Mutations in a minibinder against an OmpR family regulator

The target is a DNA-binding response regulator of the OmpR family from Sphingobacteriaceae, possibly a single domain of it: MKVKKKVLVVENDYDIRNIVAFILEEEGFECMGIPEPQSLDSLLAFKPHVILIDEFINNEPGHRLCLKIKQFESLKHIPVIILSTANNIELIAEECKADDYIRKPFDVDEMVGKVITVIDKQPLTLN

The starting design is a 65-residue minibinder: SNMSPRNRRRYARIRELAAIVSTAGGLTESGRKAGSLSAEAIIELQREFDEARDEIYALAARRAQ

The two are predicted to dock like this:
Amino acid sequence: MKVKKKVLVVENDYDIRNIVAFILEEEGFECMGIPEPQSLDSLLAFKPHVILIDEFINNEPGHRLCLKIKQFESLKHIPVIILSTANNIELIAEECKADDYIRKPFDVDEMVGKVITVIDKQPLTLN
Amino acid sequence: SNMSPRNRRRYARIRELAAIVSTAGGLTESGRKAGSLSAEAIIELQREFDEARDEIYALAARRAQ
Repeated sequence: MKVKKKVLVVENDYDIRNIVAFILEEEGFECMGIPEPQSLDSLLAFKPHVILIDEFINNEPGHRLCLKIKQFESLKHIPVIILSTANNIELIAEECKADDYIRKPFDVDEMVGKVITVIDKQPLTLN
Repeated sequence: SNMSPRNRRRYARIRELAAIVSTAGGLTESGRKAGSLSAEAIIELQREFDEARDEIYALAARRAQ
């Protein structure tokens, strides 16, 4: 039996969070959605293989959270995908060291494909 | 995948509706931030969002039964 890969979704809209989680679970992932992290440490409890972060979250821009994750020793190895409507999302993703980006509005197949791709790029030594 | 034909069609419809939810949500958020949408346009986008969301939840509930 294969262990499901875990996706953490940071998205402030309750319905979008639930719908994205439903789709990812139907695609074979284990998914948790949060509107914002209580702390960076709180992200460790779920042990995600990838974090999807919407640019518009309550406490700060999503790219700022991404940068914090990449600077936090125990989290920096987890791939991060930024979701945004911004025309310059490529530059934003590069500057915050995100592993990929998804331009909104997005296609479900694009989202799932990018999740698979960033997880597959990880070294196989993660437990 | 191992999905039945009925469940495959239901999931395909949910995916279509999710695209509507994402589009309406994204346009509302970007338009509100930029101040570029009228109140009437925001209300219409919210209606589109709500209708698609409600249909997704209905389709998901039928599958669980």

The site on the target includes a helical stretch carrying D15, I16, I19, V20, F22, I23, E26 and E27. Next to it are the segment from K104 to D109, the strand residue D54, and the loop residues F56 and T85. The binder meets this surface with two helices. All the structures here are computational predictions, and each outcome is computed from the modelled interface rather than measured.

1. The first variant carries A19D, in binder helix 1, where the alanine has no consistent contact with the target. With this mutation, the binder is predicted to attach more firmly than the starting design. The aspartate hydrogen-bonds to the backbone of target V108, probably providing an anchor that a methyl group cannot. A19D is carried forward.

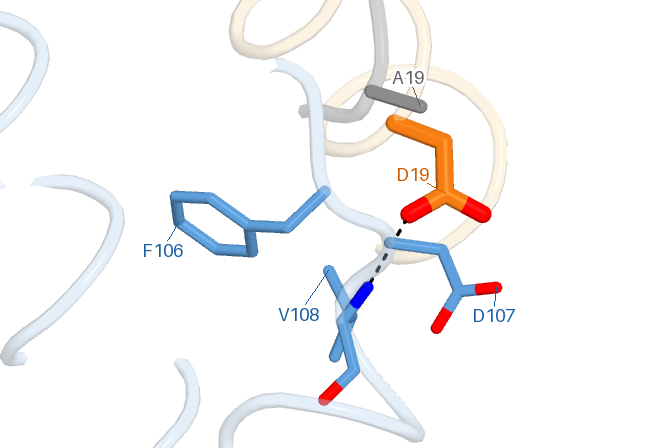
Binder mutation A19D beside target F106, D107 and V108, with the old side chain in gray, the new one in orange and target residues in blue. Only one of the repeated predictions is pictured each time, with dashes for its possible hydrogen bonds; the text goes by what most predictions agree on, which may be fewer bonds.

2. D19K reverses the charge of the residue that hydrogen-bonds to the target V108 backbone. With it in place, the binder is predicted to match the best design so far. The lysine forms a salt bridge with target D107 instead, so one polar interaction seems to substitute for the other. The binder keeps D19.

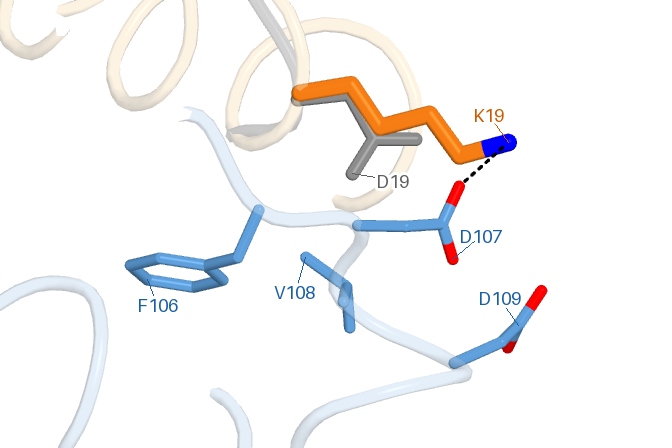
Binder mutation D19K with target F106, D107, V108 and D109.

3. F49I changes a helix 2 phenylalanine that rests against target D15 and I16. The modelled complex seems far more loosely bound than the best design so far. The variant cannot be placed reliably on the target, so there are no new contacts to interpret. A shorter, branched side chain may fail to cover the surface that the ring does, and F49 stays.

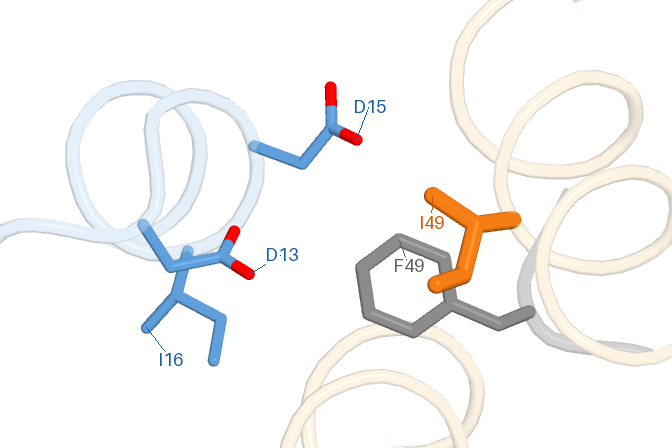
Binder mutation F49I with target D13, D15 and I16.

4. E29M replaces a helix 1 glutamate that forms a salt bridge with target K104 while sitting near the like charge of target D54. This sequence is predicted to bind more loosely than the best design so far. The methionine lies against target F56, but that contact and the relief of repulsion apparently do not repay the lost salt bridge. E29 is retained.

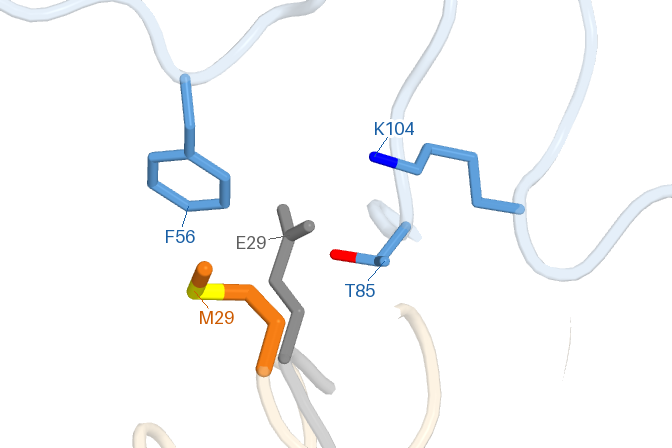
Binder mutation E29M with target F56, T85 and K104.

5. F49S puts a small polar residue in place of the ring that contacts target D15 and I16. The mutation greatly weakens predicted binding relative to the best design so far. No dependable binding arrangement emerges, plausibly because serine supplies almost none of the ring's nonpolar surface. The binder keeps F49.

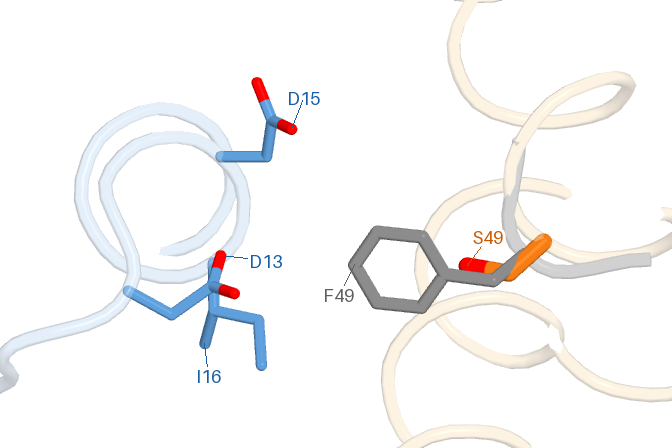
Binder mutation F49S, laid onto the earlier design's pose, with target D13, D15 and I16.

6. S22F replaces a helix 1 serine that hydrogen-bonds to the backbone of target F106. Against the best design so far, the computed verdict is strongly stabilizing for binding. The new ring nestles among target I16, I19, V20, F106 and V108, and binder R53 gains a contact with target I19. Filling this hydrophobic pocket is probably worth much more than the serine's hydrogen bond, since it shields nonpolar surface from water. S22F is carried forward with A19D.

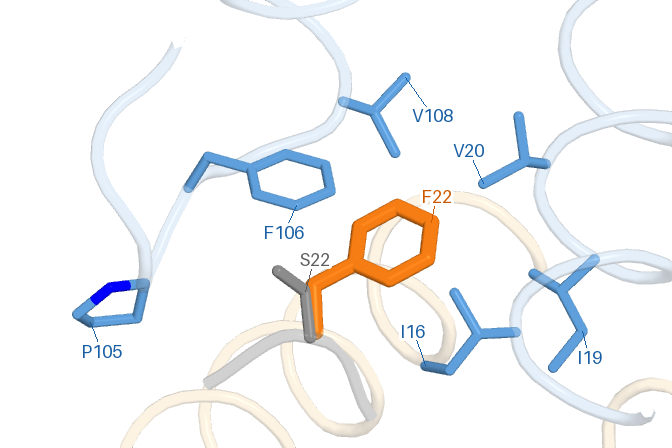
Binder mutation S22F with target I16, I19, V20, P105, F106 and V108.

7. A34E adds a negative charge at a helix 1 position with no lasting target contact. The binder is expected to attach about as firmly as the best design so far. The glutamate also finds no steady partner, which likely explains the result. Elsewhere, binder L27 meets target P105 and binder Y57 meets target D15, without evident benefit. A34 stays.

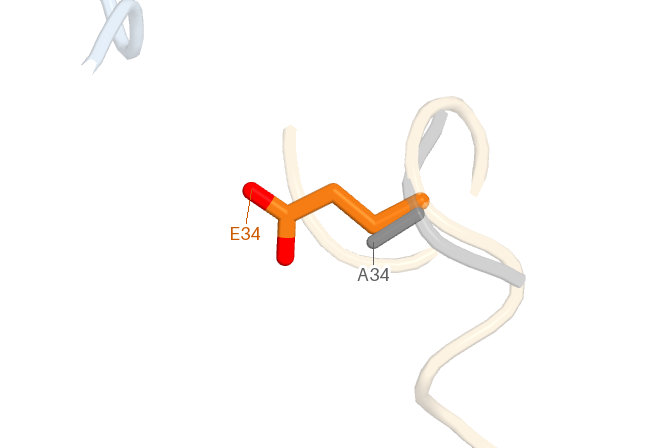
Binder mutation A34E, with no target residue close enough to be drawn.

8. R63K exchanges one positive residue for another in helix 2, where the arginine forms a salt bridge with target E26. In the prediction, this variant is about level with the best design so far. Lysine makes the same salt bridge, suggesting that the pairing does not need arginine's particular shape. The mutation is not carried forward.

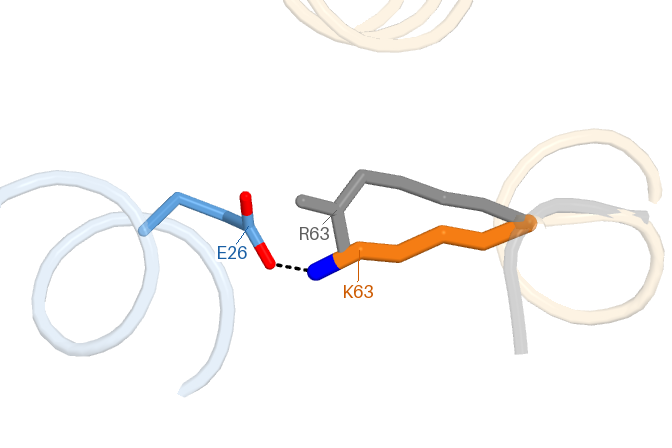
Binder mutation R63K with target E26.

9. K33R alters a helix 1 lysine that leans on target F56. The modelled complex seems about as tightly bound as the best design so far. The arginine only grazes target T85, while binder L27 and Y57 pick up contacts with target P105 and D15, respectively. These changes may cancel or simply matter little, and K33 stays.

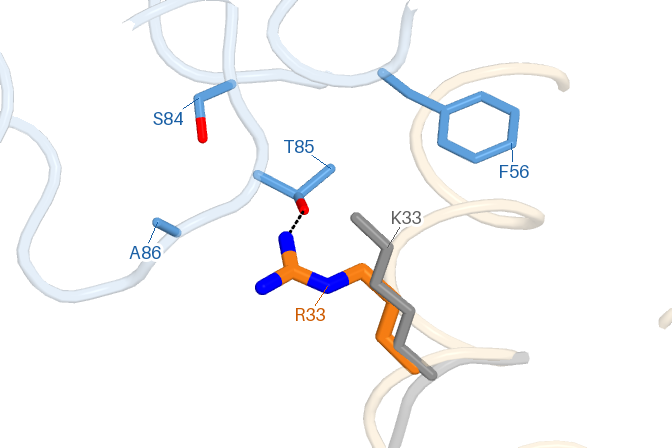
Binder mutation K33R with target F56, S84, T85 and A86.

10. R15Y replaces a helix 1 arginine that lies against target V108 and forms a salt bridge with target D109. The sequence is predicted to bind more loosely than the best design so far. Tyrosine contacts target I23, E27 and V108 and hydrogen-bonds to that glutamate. Binder L27 gains contact with target P105, but binder Y11 loses its packing against target E27. The new contacts apparently cannot make up for this and the missing salt bridge, so R15 is retained.

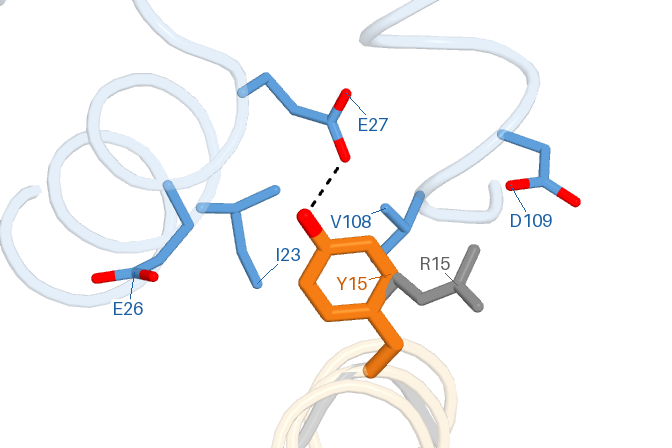
Binder mutation R15Y with target I23, E26, E27, V108 and D109.

11. E29Y puts an aromatic ring in place of the glutamate that pairs with target K104, touches target T85 and sits near target D54. The mutation weakens predicted binding compared with the best design so far. Tyrosine settles against target F56, and binder F22 gains a contact with target I23. As with methionine, reaching target F56 seems a poor trade for the charge pair. E29 stays.

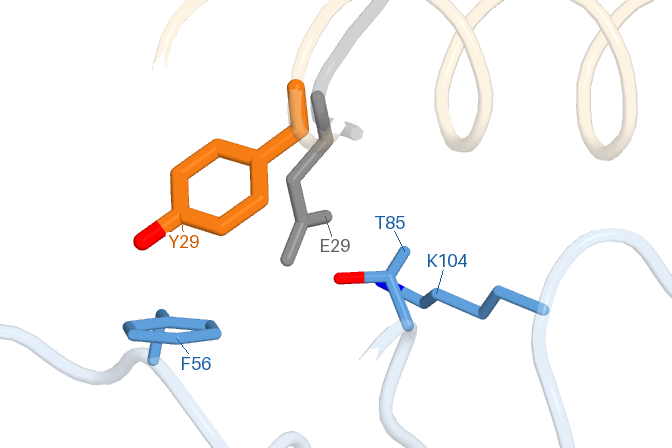
Binder mutation E29Y with target F56, T85 and K104.

12. R15Q substitutes a neutral amide for the arginine that contacts target V108 and pairs with target D109. The computed verdict is strongly destabilizing relative to the best design so far. The variant's position on the target is uncertain, so the reason can only be inferred. Glutamine and tyrosine both lack the charge, but the smaller glutamine may also be unable to compensate through packing. The binder keeps R15.

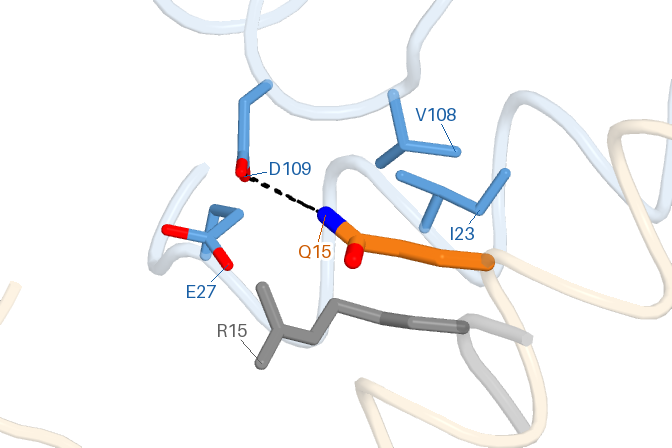
Binder mutation R15Q with target I23, E27, V108 and D109.

13. S30Q lengthens a helix 1 side chain that touches target T85. Carrying it, the binder is expected to attach with much the same firmness as the best design so far. Glutamine touches the same threonine and finds no new partner, so its extra length appears to go unused. S30 is retained.

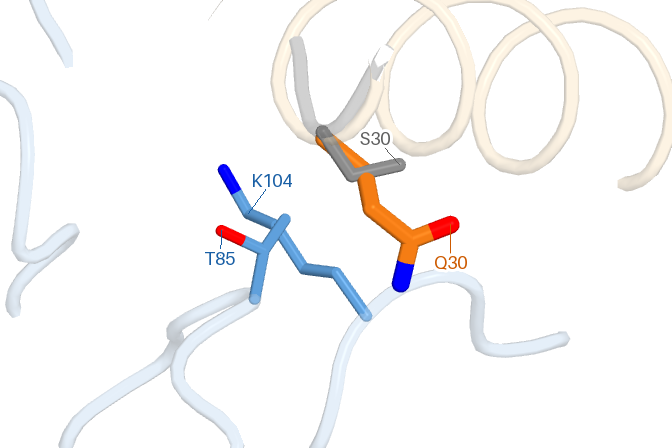
Binder mutation S30Q with target T85 and K104.

14. F49M swaps the ring lying against target D15 and I16 for a flexible hydrophobic chain. The binder is predicted to underperform the best design so far. Methionine only brushes target I16, although binder Y57 gains packing against target D15. The loss is milder than with isoleucine or serine, perhaps because methionine's reach preserves a little of the ring's role. F49 stays.

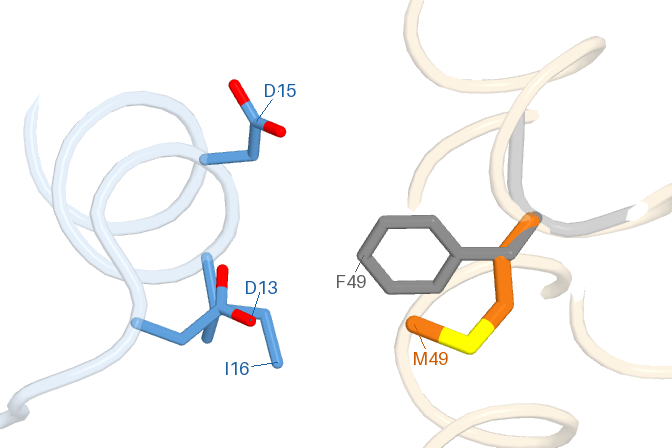
Binder mutation F49M with target D13, D15 and I16.

15. S30N places a short amide where the serine meets target T85. The modelled complex seems about as tightly bound as the best design so far. Asparagine keeps that contact, and binder L27 gains one with target P105. Touching the threonine does not appear to require a specific side chain, and the binder keeps S30.

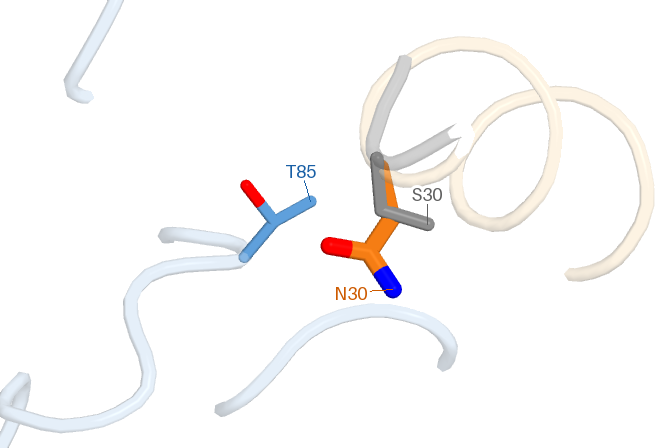
Binder mutation S30N with target T85.

16. R63M removes the charge from the helix 2 residue that forms a salt bridge with target E26. This sequence is predicted to bind more tightly than the best design so far. Methionine rests on target F22, which binder Y11 now touches too. Binder F22 gains contact with target I23 and binder Y57 with target D15, while binder R53 loses its contact with target I19. Covering the target's aromatic ring may be worth more than the salt bridge offered by arginine or lysine, and the surrounding adjustments could contribute. R63M joins A19D and S22F.

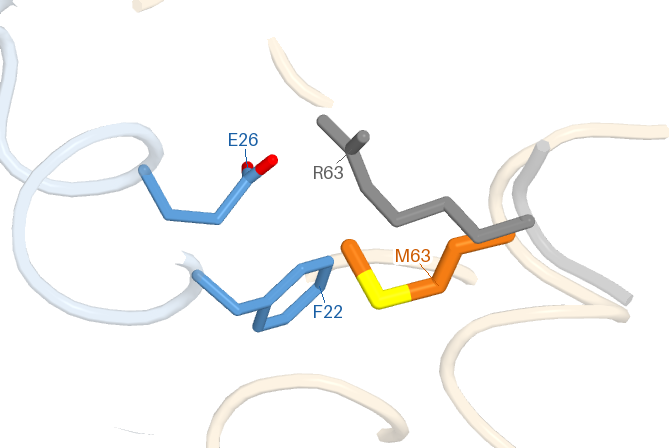
Binder mutation R63M with target F22 and E26.

17. D19A restores the starting alanine. The aspartate it replaces hydrogen-bonds to the target V108 backbone and lies against target D107, which shares its charge. The mutation weakens predicted binding relative to the best design so far. Alanine makes only a glancing contact with target F106. Binder R15 also loses a salt bridge with target E27, and binder F22 loses contact with target I23 and V108. A polar anchor here may therefore help seat its neighbours, and D19 stays.

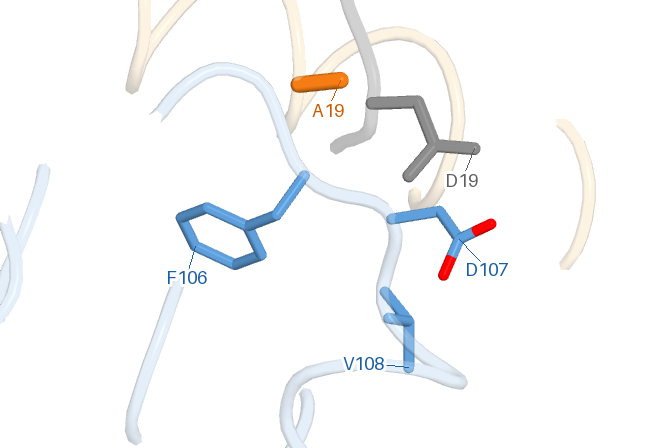
Binder mutation D19A with target F106, D107 and V108.

18. L27R puts a positive charge on helix 1, where the leucine only skims target P105. The computed verdict is roughly neutral against the best design so far. Arginine touches the proline just as lightly, suggesting a peripheral position where neither side chain contributes much. L27 is retained.

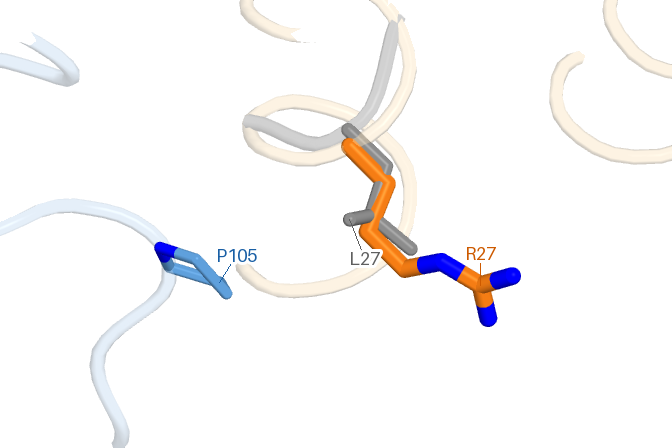
Binder mutation L27R with target P105.

19. S30A removes the hydroxyl from the serine beside target T85. The binder is expected to attach about as firmly as the best design so far. Alanine maintains the contact, as glutamine and asparagine do, so the hydroxyl seems dispensable. The mutation is not carried forward.

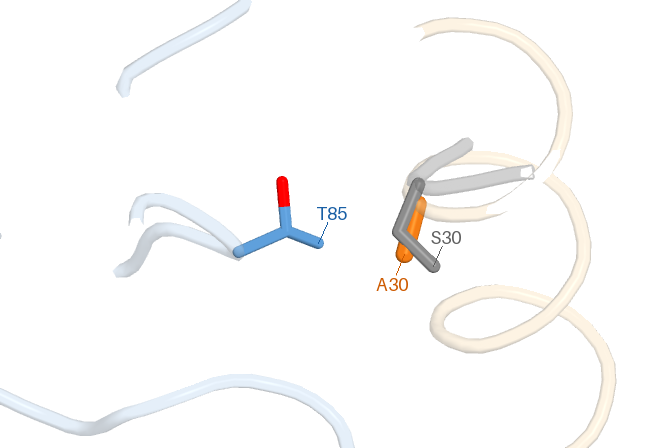
Binder mutation S30A with target T85.

The best design overall is variant 16, which carries A19D, S22F and R63M: SNMSPRNRRRYARIRELADIVFTAGGLTESGRKAGSLSAEAIIELQREFDEARDEIYALAARMAQ

It is predicted to bind far better than the starting design, and its interface is modelled with confidence.

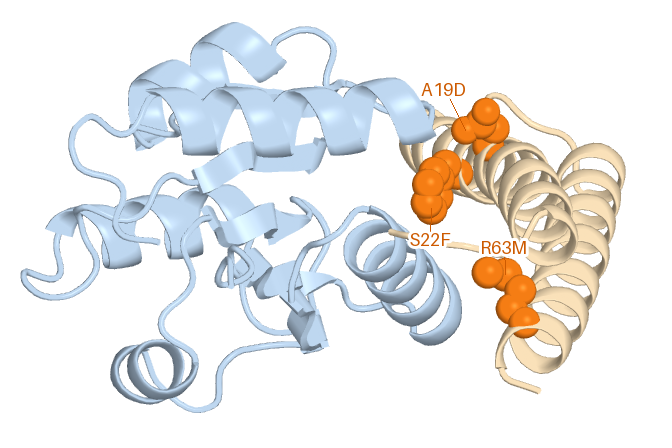
The whole final complex, with the target in pale blue, the binder in pale orange and the side chains that differ from the start as orange spheres.

For this target, the predictions favor well-placed hydrophobic side chains. The largest gain comes from phenylalanine at binder position 22, which in the final model sits among target I16, I19, V20, I23, F106 and V108. Binder position 49 also favors phenylalanine, against target D15 and I16. At binder position 63, methionine against target F22 is preferred to a positive residue paired with target E26. Binder Y11, I14, V21, R53, I56, Y57 and A60 line the same target helix, though no variant tests them.

Around this core, the predictions favor specific polar partners: arginine at binder position 15 for target D109 and E27, and glutamate at binder position 29 for target K104. Binder position 19 benefits from a side chain able to make a polar contact with target D107 or the V108 backbone, with aspartate and lysine doing about equally well where compared. Binder positions 27, 30, 33 and 34 tolerate the substitutions tried but gain no clear predicted affinity from them.

The changes to avoid in the binder, according to the predictions, are replacing F49 with a smaller, nonaromatic residue, trimming position 19 to alanine, and trading the charge of R15 or E29 for extra packing. Each salt bridge needs judging in its own setting, since a similar trade is favored at position 63.